Side-chain swaps in a nanobody designed against an S4 domain protein

The target was an RNA-binding S4 domain-containing protein from Actinomycetes.

Target sequence: MAHPGTEPVDVPIRDTAIRLGQFLKLSGLIDSGADAKAVIANGLVTVNGEVENRRGRQLQPADVVMFAGRGARVAAG

Starting nanobody, numbered sequentially along the chain: EVQLVESGGGLVQAGESLRLSCAASGSISRILEMGWYRQPPGKQREGVAAIILDRYLTYAESVKGRFAISKANAKNTVYLQMNSLRPEDTAVYYCKVLLRSGAYWGQGTQVTVSS

The two are predicted to dock like this:
Amino acid sequence: MAHPGTEPVDVPIRDTAIRLGQFLKLSGLIDSGADAKAVIANGLVTVNGEVENRRGRQLQPADVVMFAGRGARVAAG
Amino acid sequence: EVQLVESGGGLVQAGESLRLSCAASGSISRILEMGWYRQPPGKQREGVAAIILDRYLTYAESVKGRFAISKANAKNTVYLQMNSLRPEDTAVYYCKVLLRSGAYWGQGTQVTVSS
Repeated sequence: MAHPGTEPVDVPIRDTAIRLGQFLKLSGLIDSGADAKAVIANGLVTVNGEVENRRGRQLQPADVVMFAGRGARVAAG
Repeated sequence: EVQLVESGGGLVQAGESLRLSCAASGSISRILEMGWYRQPPGKQREGVAAIILDRYLTYAESVKGRFAISKANAKNTVYLQMNSLRPEDTAVYYCKVLLRSGAYWGQGTQVTVSS
């Protein structure tokens, strides 16, 4: 159950989908592509509550990404 | 090559405090994660607290408000202040340093909390 301080922030995307690595940067959860690649590969990122190791994982509206106790939800643009 | 030196474990009574420390030395590049995991008796290793990308603090829900993680960057040393200890905090506590090249783990330090 999400705490009020852990509610994901809605982040609109331009297309119908976005890759996980791109979304981490777009959402501001991570500001470096190299860091994004490394933290994804090392299991520090979840999508919908499950660890995702693939930087290219396709995300769609309503998908929730969590990193370091901070969250972002994909929203339709 | 990275070496981790942990200290601060021991036997305490419920309600007391302990402070763990972990010093990292060697060939240290960009640290992605530095923090603490624990393995309770008969259970799997679980995350406790970590500093991610030198800016984001994370805590297991069971320790929020009782434990505080901090880092002395000049020494590459991380500390875990453990207050209001409970018997369920009994575990071997492991320091972890995650670099782009992979993870390094300390040898572990025993924390035992009696009621």

Every structure and outcome here reflects how a prediction model saw the interface, and none was measured in a laboratory.

The first step was T58H, at a CDR2 threonine that rested against the target's Ala68. The swap was disfavored by the calculation, and the starting design remained the parent, the best design so far. Histidine touched the same alanine and found no other partner, so the contacts did not explain the decline.

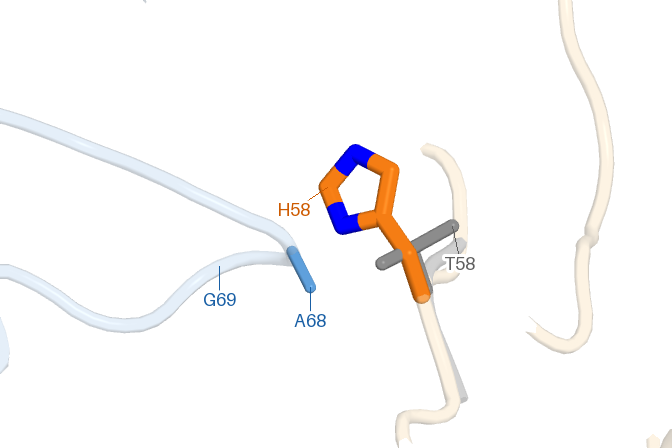
T58H beside target Ala68 and Gly69, with the old side chain in gray, the new one in orange and target residues in blue. Throughout, dashed lines are the polar contacts of just the one model drawn; only those that persist from model to model count as bonds in the text.

L53G+R55H changed two CDR2 residues together. Leu53 had packed against the target's Asp35 and Phe67, while Arg55 had formed a salt bridge with its Asp31. Predicted affinity decreased sharply, and the pair was dropped. The variant could not be placed on the target with confidence. Glycine has no side chain to pack and histidine is usually uncharged, so either swap could have removed an important support.

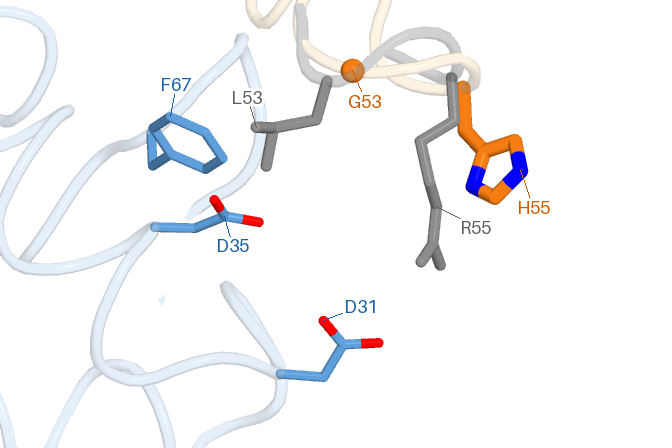
L53G+R55H laid onto the parent's pose, with target Asp31, Asp35 and Phe67.

In CDR3, L98D replaced a leucine that lay against the target's Asn42 and Leu44. It came out behind in the prediction. Aspartate held no steady contact, and although the binder's Arg55 and Tyr56 gained interactions, its Arg30, Leu32 and Leu53 lost theirs with target Asp35, Ala38 and Phe67, respectively. Loss of the leucine's packing probably unsettled the wider interface.

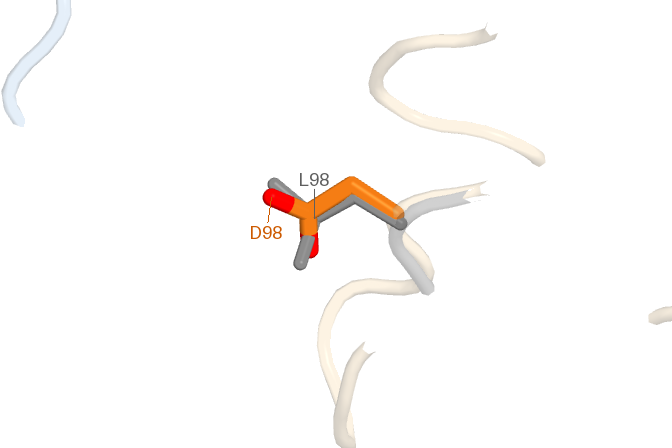
L98D with the parent laid onto the new pose, and no target residue near enough to be drawn.

L98S put a small, neutral side chain in place of the same leucine, next to target Asn42 and Leu44. The modelled interface deteriorated, so Leu98 stayed. Serine also failed to keep hold of the target, which suggested that the missing nonpolar bulk mattered even without the added charge of an aspartate.

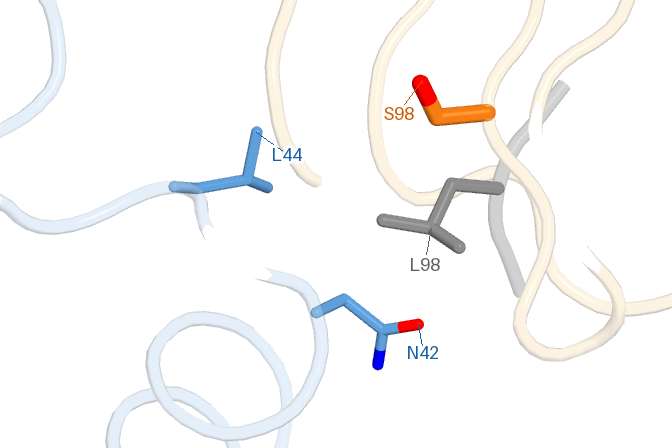
L98S beside target Asn42 and Leu44.

The next step, E33I, altered a CDR1 glutamate that leaned on the target's Leu44. It was predicted to be damaging and was not kept. Isoleucine still met Leu44, but the nanobody shifted, separating its Leu32, Leu53 and Leu98 from target Ala38, Phe67 and Asn42, respectively. A nonpolar residue seems a natural partner for leucine, but a side chain that branches close to the backbone may have been an awkward shape here.

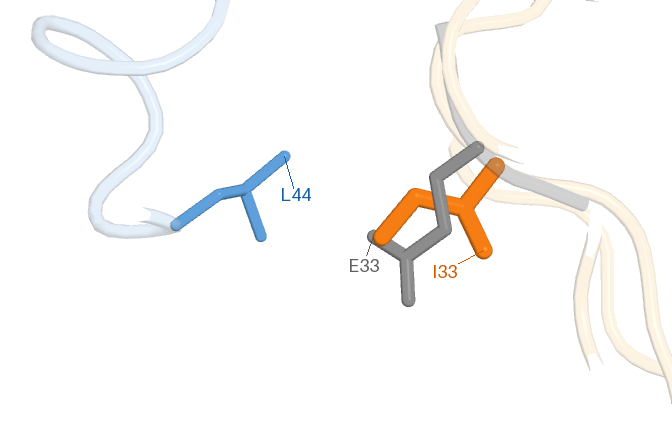
E33I beside target Leu44.

L53H+L98H exchanged two binder leucines, one touching target Asp35 and Phe67 and the other Asn42 and Leu44. The calculation strongly disfavored the pair, leaving the parent unchanged. No reliable pose emerged from which to read new contacts. Polar imidazole rings may have been poor substitutes for leucine packing, although the share of each swap was unknown.

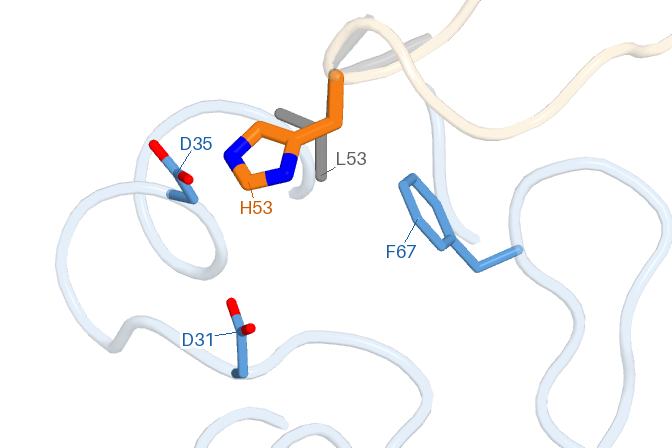
L53H laid onto the parent's pose, with target Asp31, Asp35 and Phe67.

E33Y+I52L combined a swap at Glu33, the neighbor of target Leu44, with one at Ile52 in CDR2, which sat on target Phe67 and Ala68. Predicted affinity increased, and this variant became the parent. Tyr33 kept the Leu44 contact, while Leu52 reached Leu44 as well as Phe67 and Ala68.

The pose also moved. The binder's Leu32 passed from target Ala38 to Asp35 and its Arg100 gained Ala34, while Arg55 lost its salt bridge and Tyr56 left target Phe67. Fuller coverage of Leu44 may have outweighed those losses, but neither swap could be credited alone.

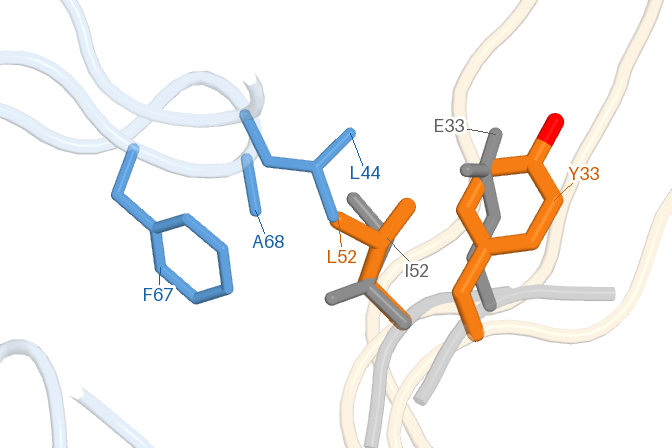
E33Y+I52L with target Leu44, Phe67 and Ala68.

R100L was made in this parent at a CDR3 arginine that touched the target's Ala34 and formed a salt bridge with Asp35. It came out far behind in the prediction and was discarded. Leucine only grazed target Ala38, and the pose shifted, bringing the binder's Leu32 onto Ala38 and Leu53 onto Asp35. That extra packing apparently could not make up for the lost charge pair.

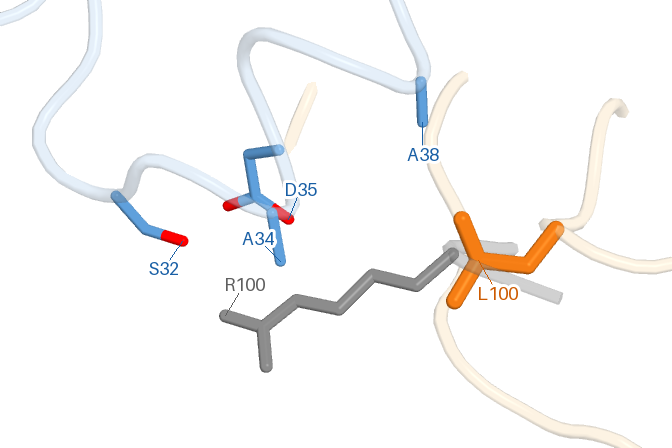
R100L with target Ser32, Ala34, Asp35 and Ala38.

L52V+Y56N shortened two CDR2 side chains. Leu52 had covered target Leu44, Phe67 and Ala68, and Tyr56 had lain against Ala68 and Arg70, hydrogen bonding to the latter. The pair was predicted to be damaging, and the parent stood. Valine no longer reached Leu44, and asparagine kept only Ala68. Lost reach at either position could have accounted for the result.

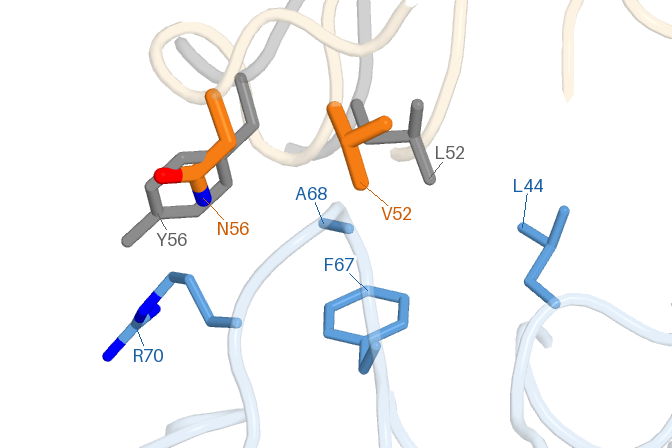
L52V+Y56N with target Leu44, Phe67, Ala68 and Arg70.

L52F+Y56A enlarged the residue that faced target Leu44, Phe67 and Ala68, and cut back the one that engaged Ala68 and Arg70. The modelled interface deteriorated greatly, and neither swap was retained. The prediction gave no trustworthy arrangement of the two proteins. Crowding by phenylalanine and loss of the tyrosine's hold on Arg70 were both plausible causes.

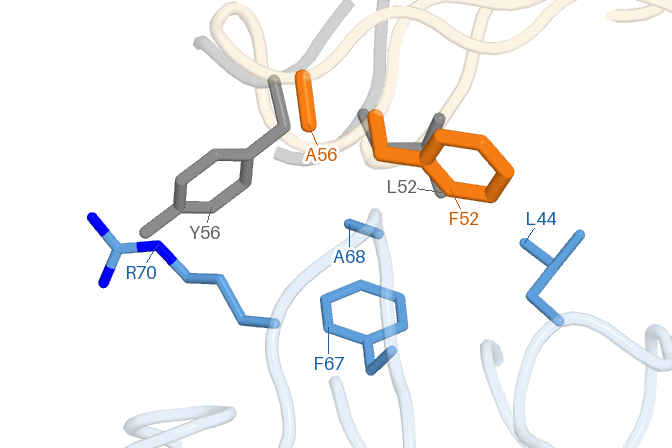
L52F+Y56A shown with target Leu44, Phe67, Ala68 and Arg70.

Y56D changed only the tyrosine, with its packing on target Ala68 and Arg70 and its hydrogen bond to that arginine. The swap was predicted to be tolerated, with no clear gain, so the parent kept Tyr56. Aspartate still touched Ala68 and formed a salt bridge with Arg70. The binder's Arg55 gained a hydrogen bond to the backbone of target Leu29 but also came near the like charge of Arg70. A charge pair seemed able to stand in for the aromatic contact.

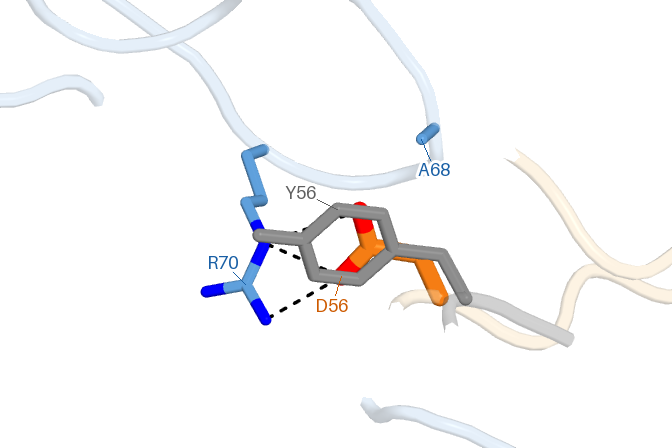
Y56D beside target Ala68 and Arg70.

L53Y replaced a CDR2 leucine whose only partner in this parent was target Phe67. The calculation favored the swap, and it was carried forward. Tyrosine retained Phe67, extended over target Ile30, Asp31 and Asp35, and made hydrogen bonds to Asp35 and the backbone of Asp31. Elsewhere, the binder's Arg55 recovered its salt bridge to Asp31, Lys96 hydrogen bonded to target Asn42, and Leu98 reached target Ala38. Tyrosine probably suited this mixed surface because its ring could cover the nonpolar part while its hydroxyl engaged the polar edge.

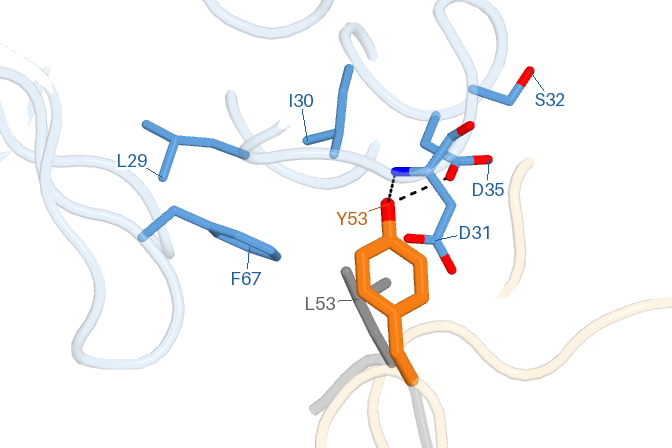
L53Y among target Leu29, Ile30, Asp31, Ser32, Asp35 and Phe67.

With Tyr53 in place, R100L was tried again, removing the arginine that still lay on target Ala34 and paired with Asp35. Predicted affinity decreased steeply, and Arg100 was retained. Leucine made only glancing contact with target Ala34, Asp35 and Ala38. The same result in two parents supported the inference that this position needed a long, positively charged side chain.

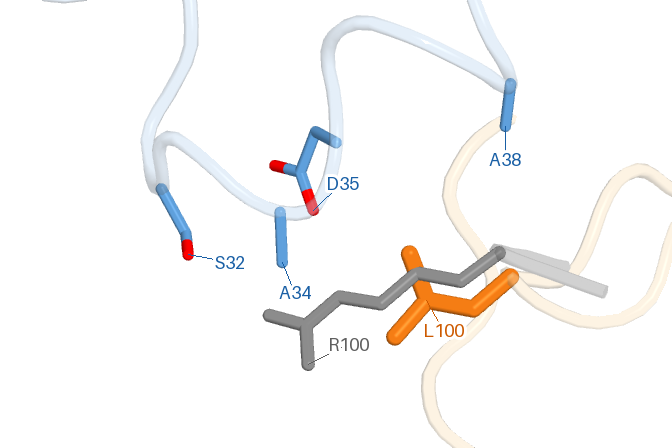
R100L in the Tyr53 parent, with target Ser32, Ala34, Asp35 and Ala38.

L52S+Y53L altered adjacent binder residues: Leu52, by now resting on target Phe67 and Ala68, and Tyr53, with its network around Ile30, Asp31, Asp35 and Phe67. This step was predicted to be severely damaging and was set aside. Serine touched only Phe67, leucine kept just Ile30 and Phe67, and the bond from binder Lys96 to target Asn42 disappeared. Undoing the tyrosine probably explained part of the drop, and thinner packing at position 52 may have added to it.

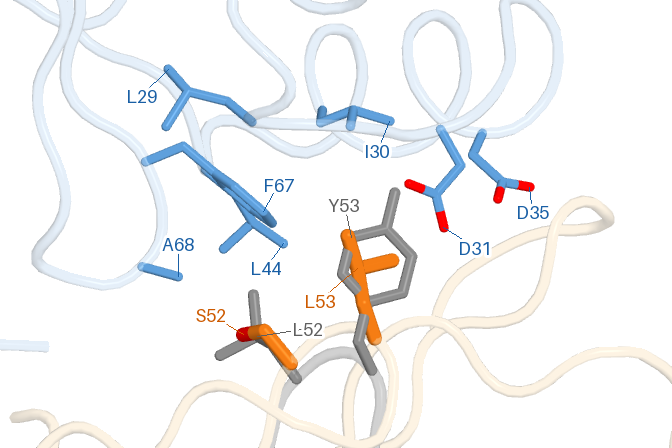
L52S+Y53L with target Leu29, Ile30, Asp31, Asp35, Leu44, Phe67 and Ala68.

R55Q substituted a neutral amide for the CDR2 arginine that formed a salt bridge with target Asp31. The variant came out behind the parent in the prediction. Glutamine found no lasting partner, which suggested that polarity alone was not enough and that the charge and reach of arginine were useful at this acidic loop.

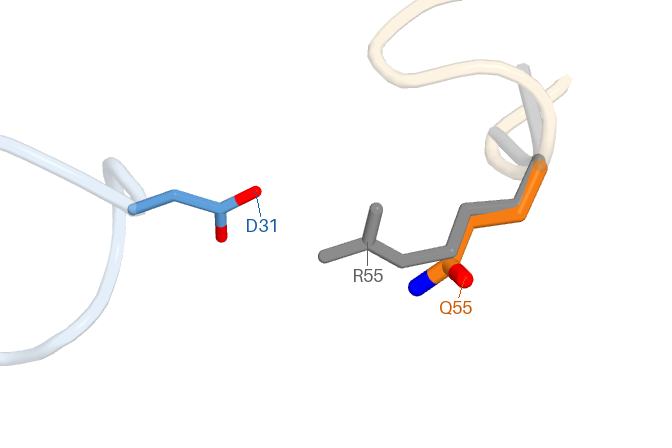
R55Q beside target Asp31.

L52I restored the starting residue where the binder's leucine lay against target Phe67 and Ala68. The swap was predicted to be advantageous, and the variant became the parent. Isoleucine touched the same two residues, so the contacts offered no explanation, though its shape may have fitted more snugly. The result hinted that Tyr33 had driven the earlier gain from E33Y+I52L, but position 53 had changed in the meantime.

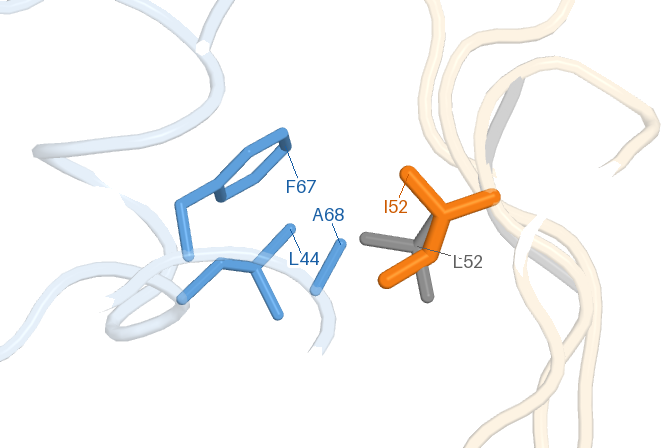
L52I with target Leu44, Phe67 and Ala68.

Y56Q replaced the CDR2 tyrosine that was packed against target Ala68 and Arg70. It was disfavored by the calculation, and tyrosine stayed. Glutamine held Ala68 but lost Arg70, as asparagine had. Since aspartate had kept that partner and been tolerated, engaging Arg70 appeared to matter more than having a ring.

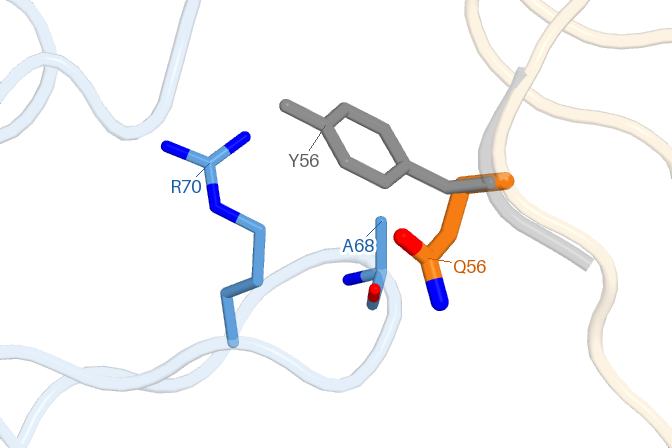
Y56Q beside target Ala68 and Arg70.

Y33M+K96N changed the CDR1 tyrosine that rested on target Leu44 and the CDR3 lysine that hydrogen bonded to Asn42. The pair came out about level in the prediction, and the parent was kept. Methionine preserved the Leu44 contact, whereas asparagine had no stable contact with the target. The lysine's hydrogen bond may therefore have contributed little, unless the two swaps offset each other.

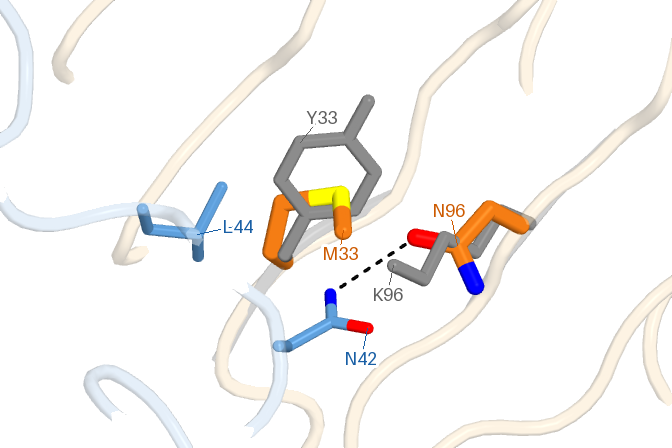
Y33M+K96N with target Asn42 and Leu44.

The best design overall differed from the start by E33Y+L53Y, position 52 having returned to isoleucine. It came out far ahead of the starting nanobody in the prediction, and its interface was modelled with confidence.

Final sequence: EVQLVESGGGLVQAGESLRLSCAASGSISRILYMGWYRQPPGKQREGVAAIIYDRYLTYAESVKGRFAISKANAKNTVYLQMNSLRPEDTAVYYCKVLLRSGAYWGQGTQVTVSS

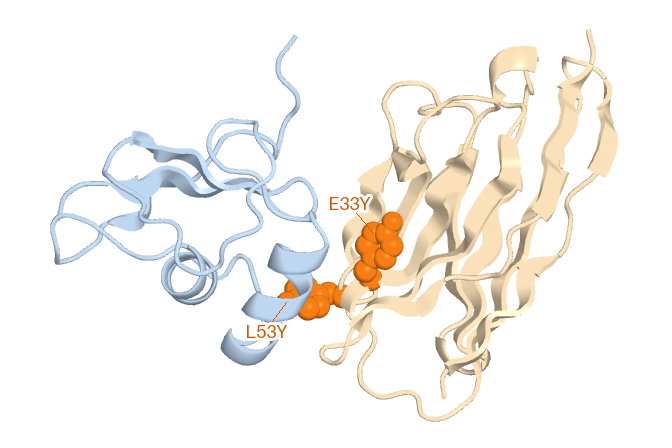
The whole final complex, with the target in pale blue, the binder in pale orange and the side chains of E33Y+L53Y as orange spheres.

Taken together, the predictions favored a binder that met the target's acidic Asp31 and Asp35 with positive charge. Binder Arg55 paired with the first, Arg100 with the second, and Arg30, which was never varied, with both. Tyrosine was preferred at binder position 53, where it joined this acidic patch to the nonpolar Ile30 and Phe67.

Over the rest of the site, the predictions favored well-fitted packing: isoleucine at binder position 52 against target Phe67 and Ala68, leucine at 98 against Ala38, Val39 and Asn42, and tyrosine at 33 against Leu44, with methionine a possible alternative seen only alongside K96N. Position 56 did best with a residue that engaged target Arg70, either tyrosine or aspartate. The calculation disfavored removing the charge at 55 or 100, small polar residues at 98, isoleucine at 33, glutamine at 56 and histidine at 58, as well as every paired swap that shrank the side chain at 52 or 53.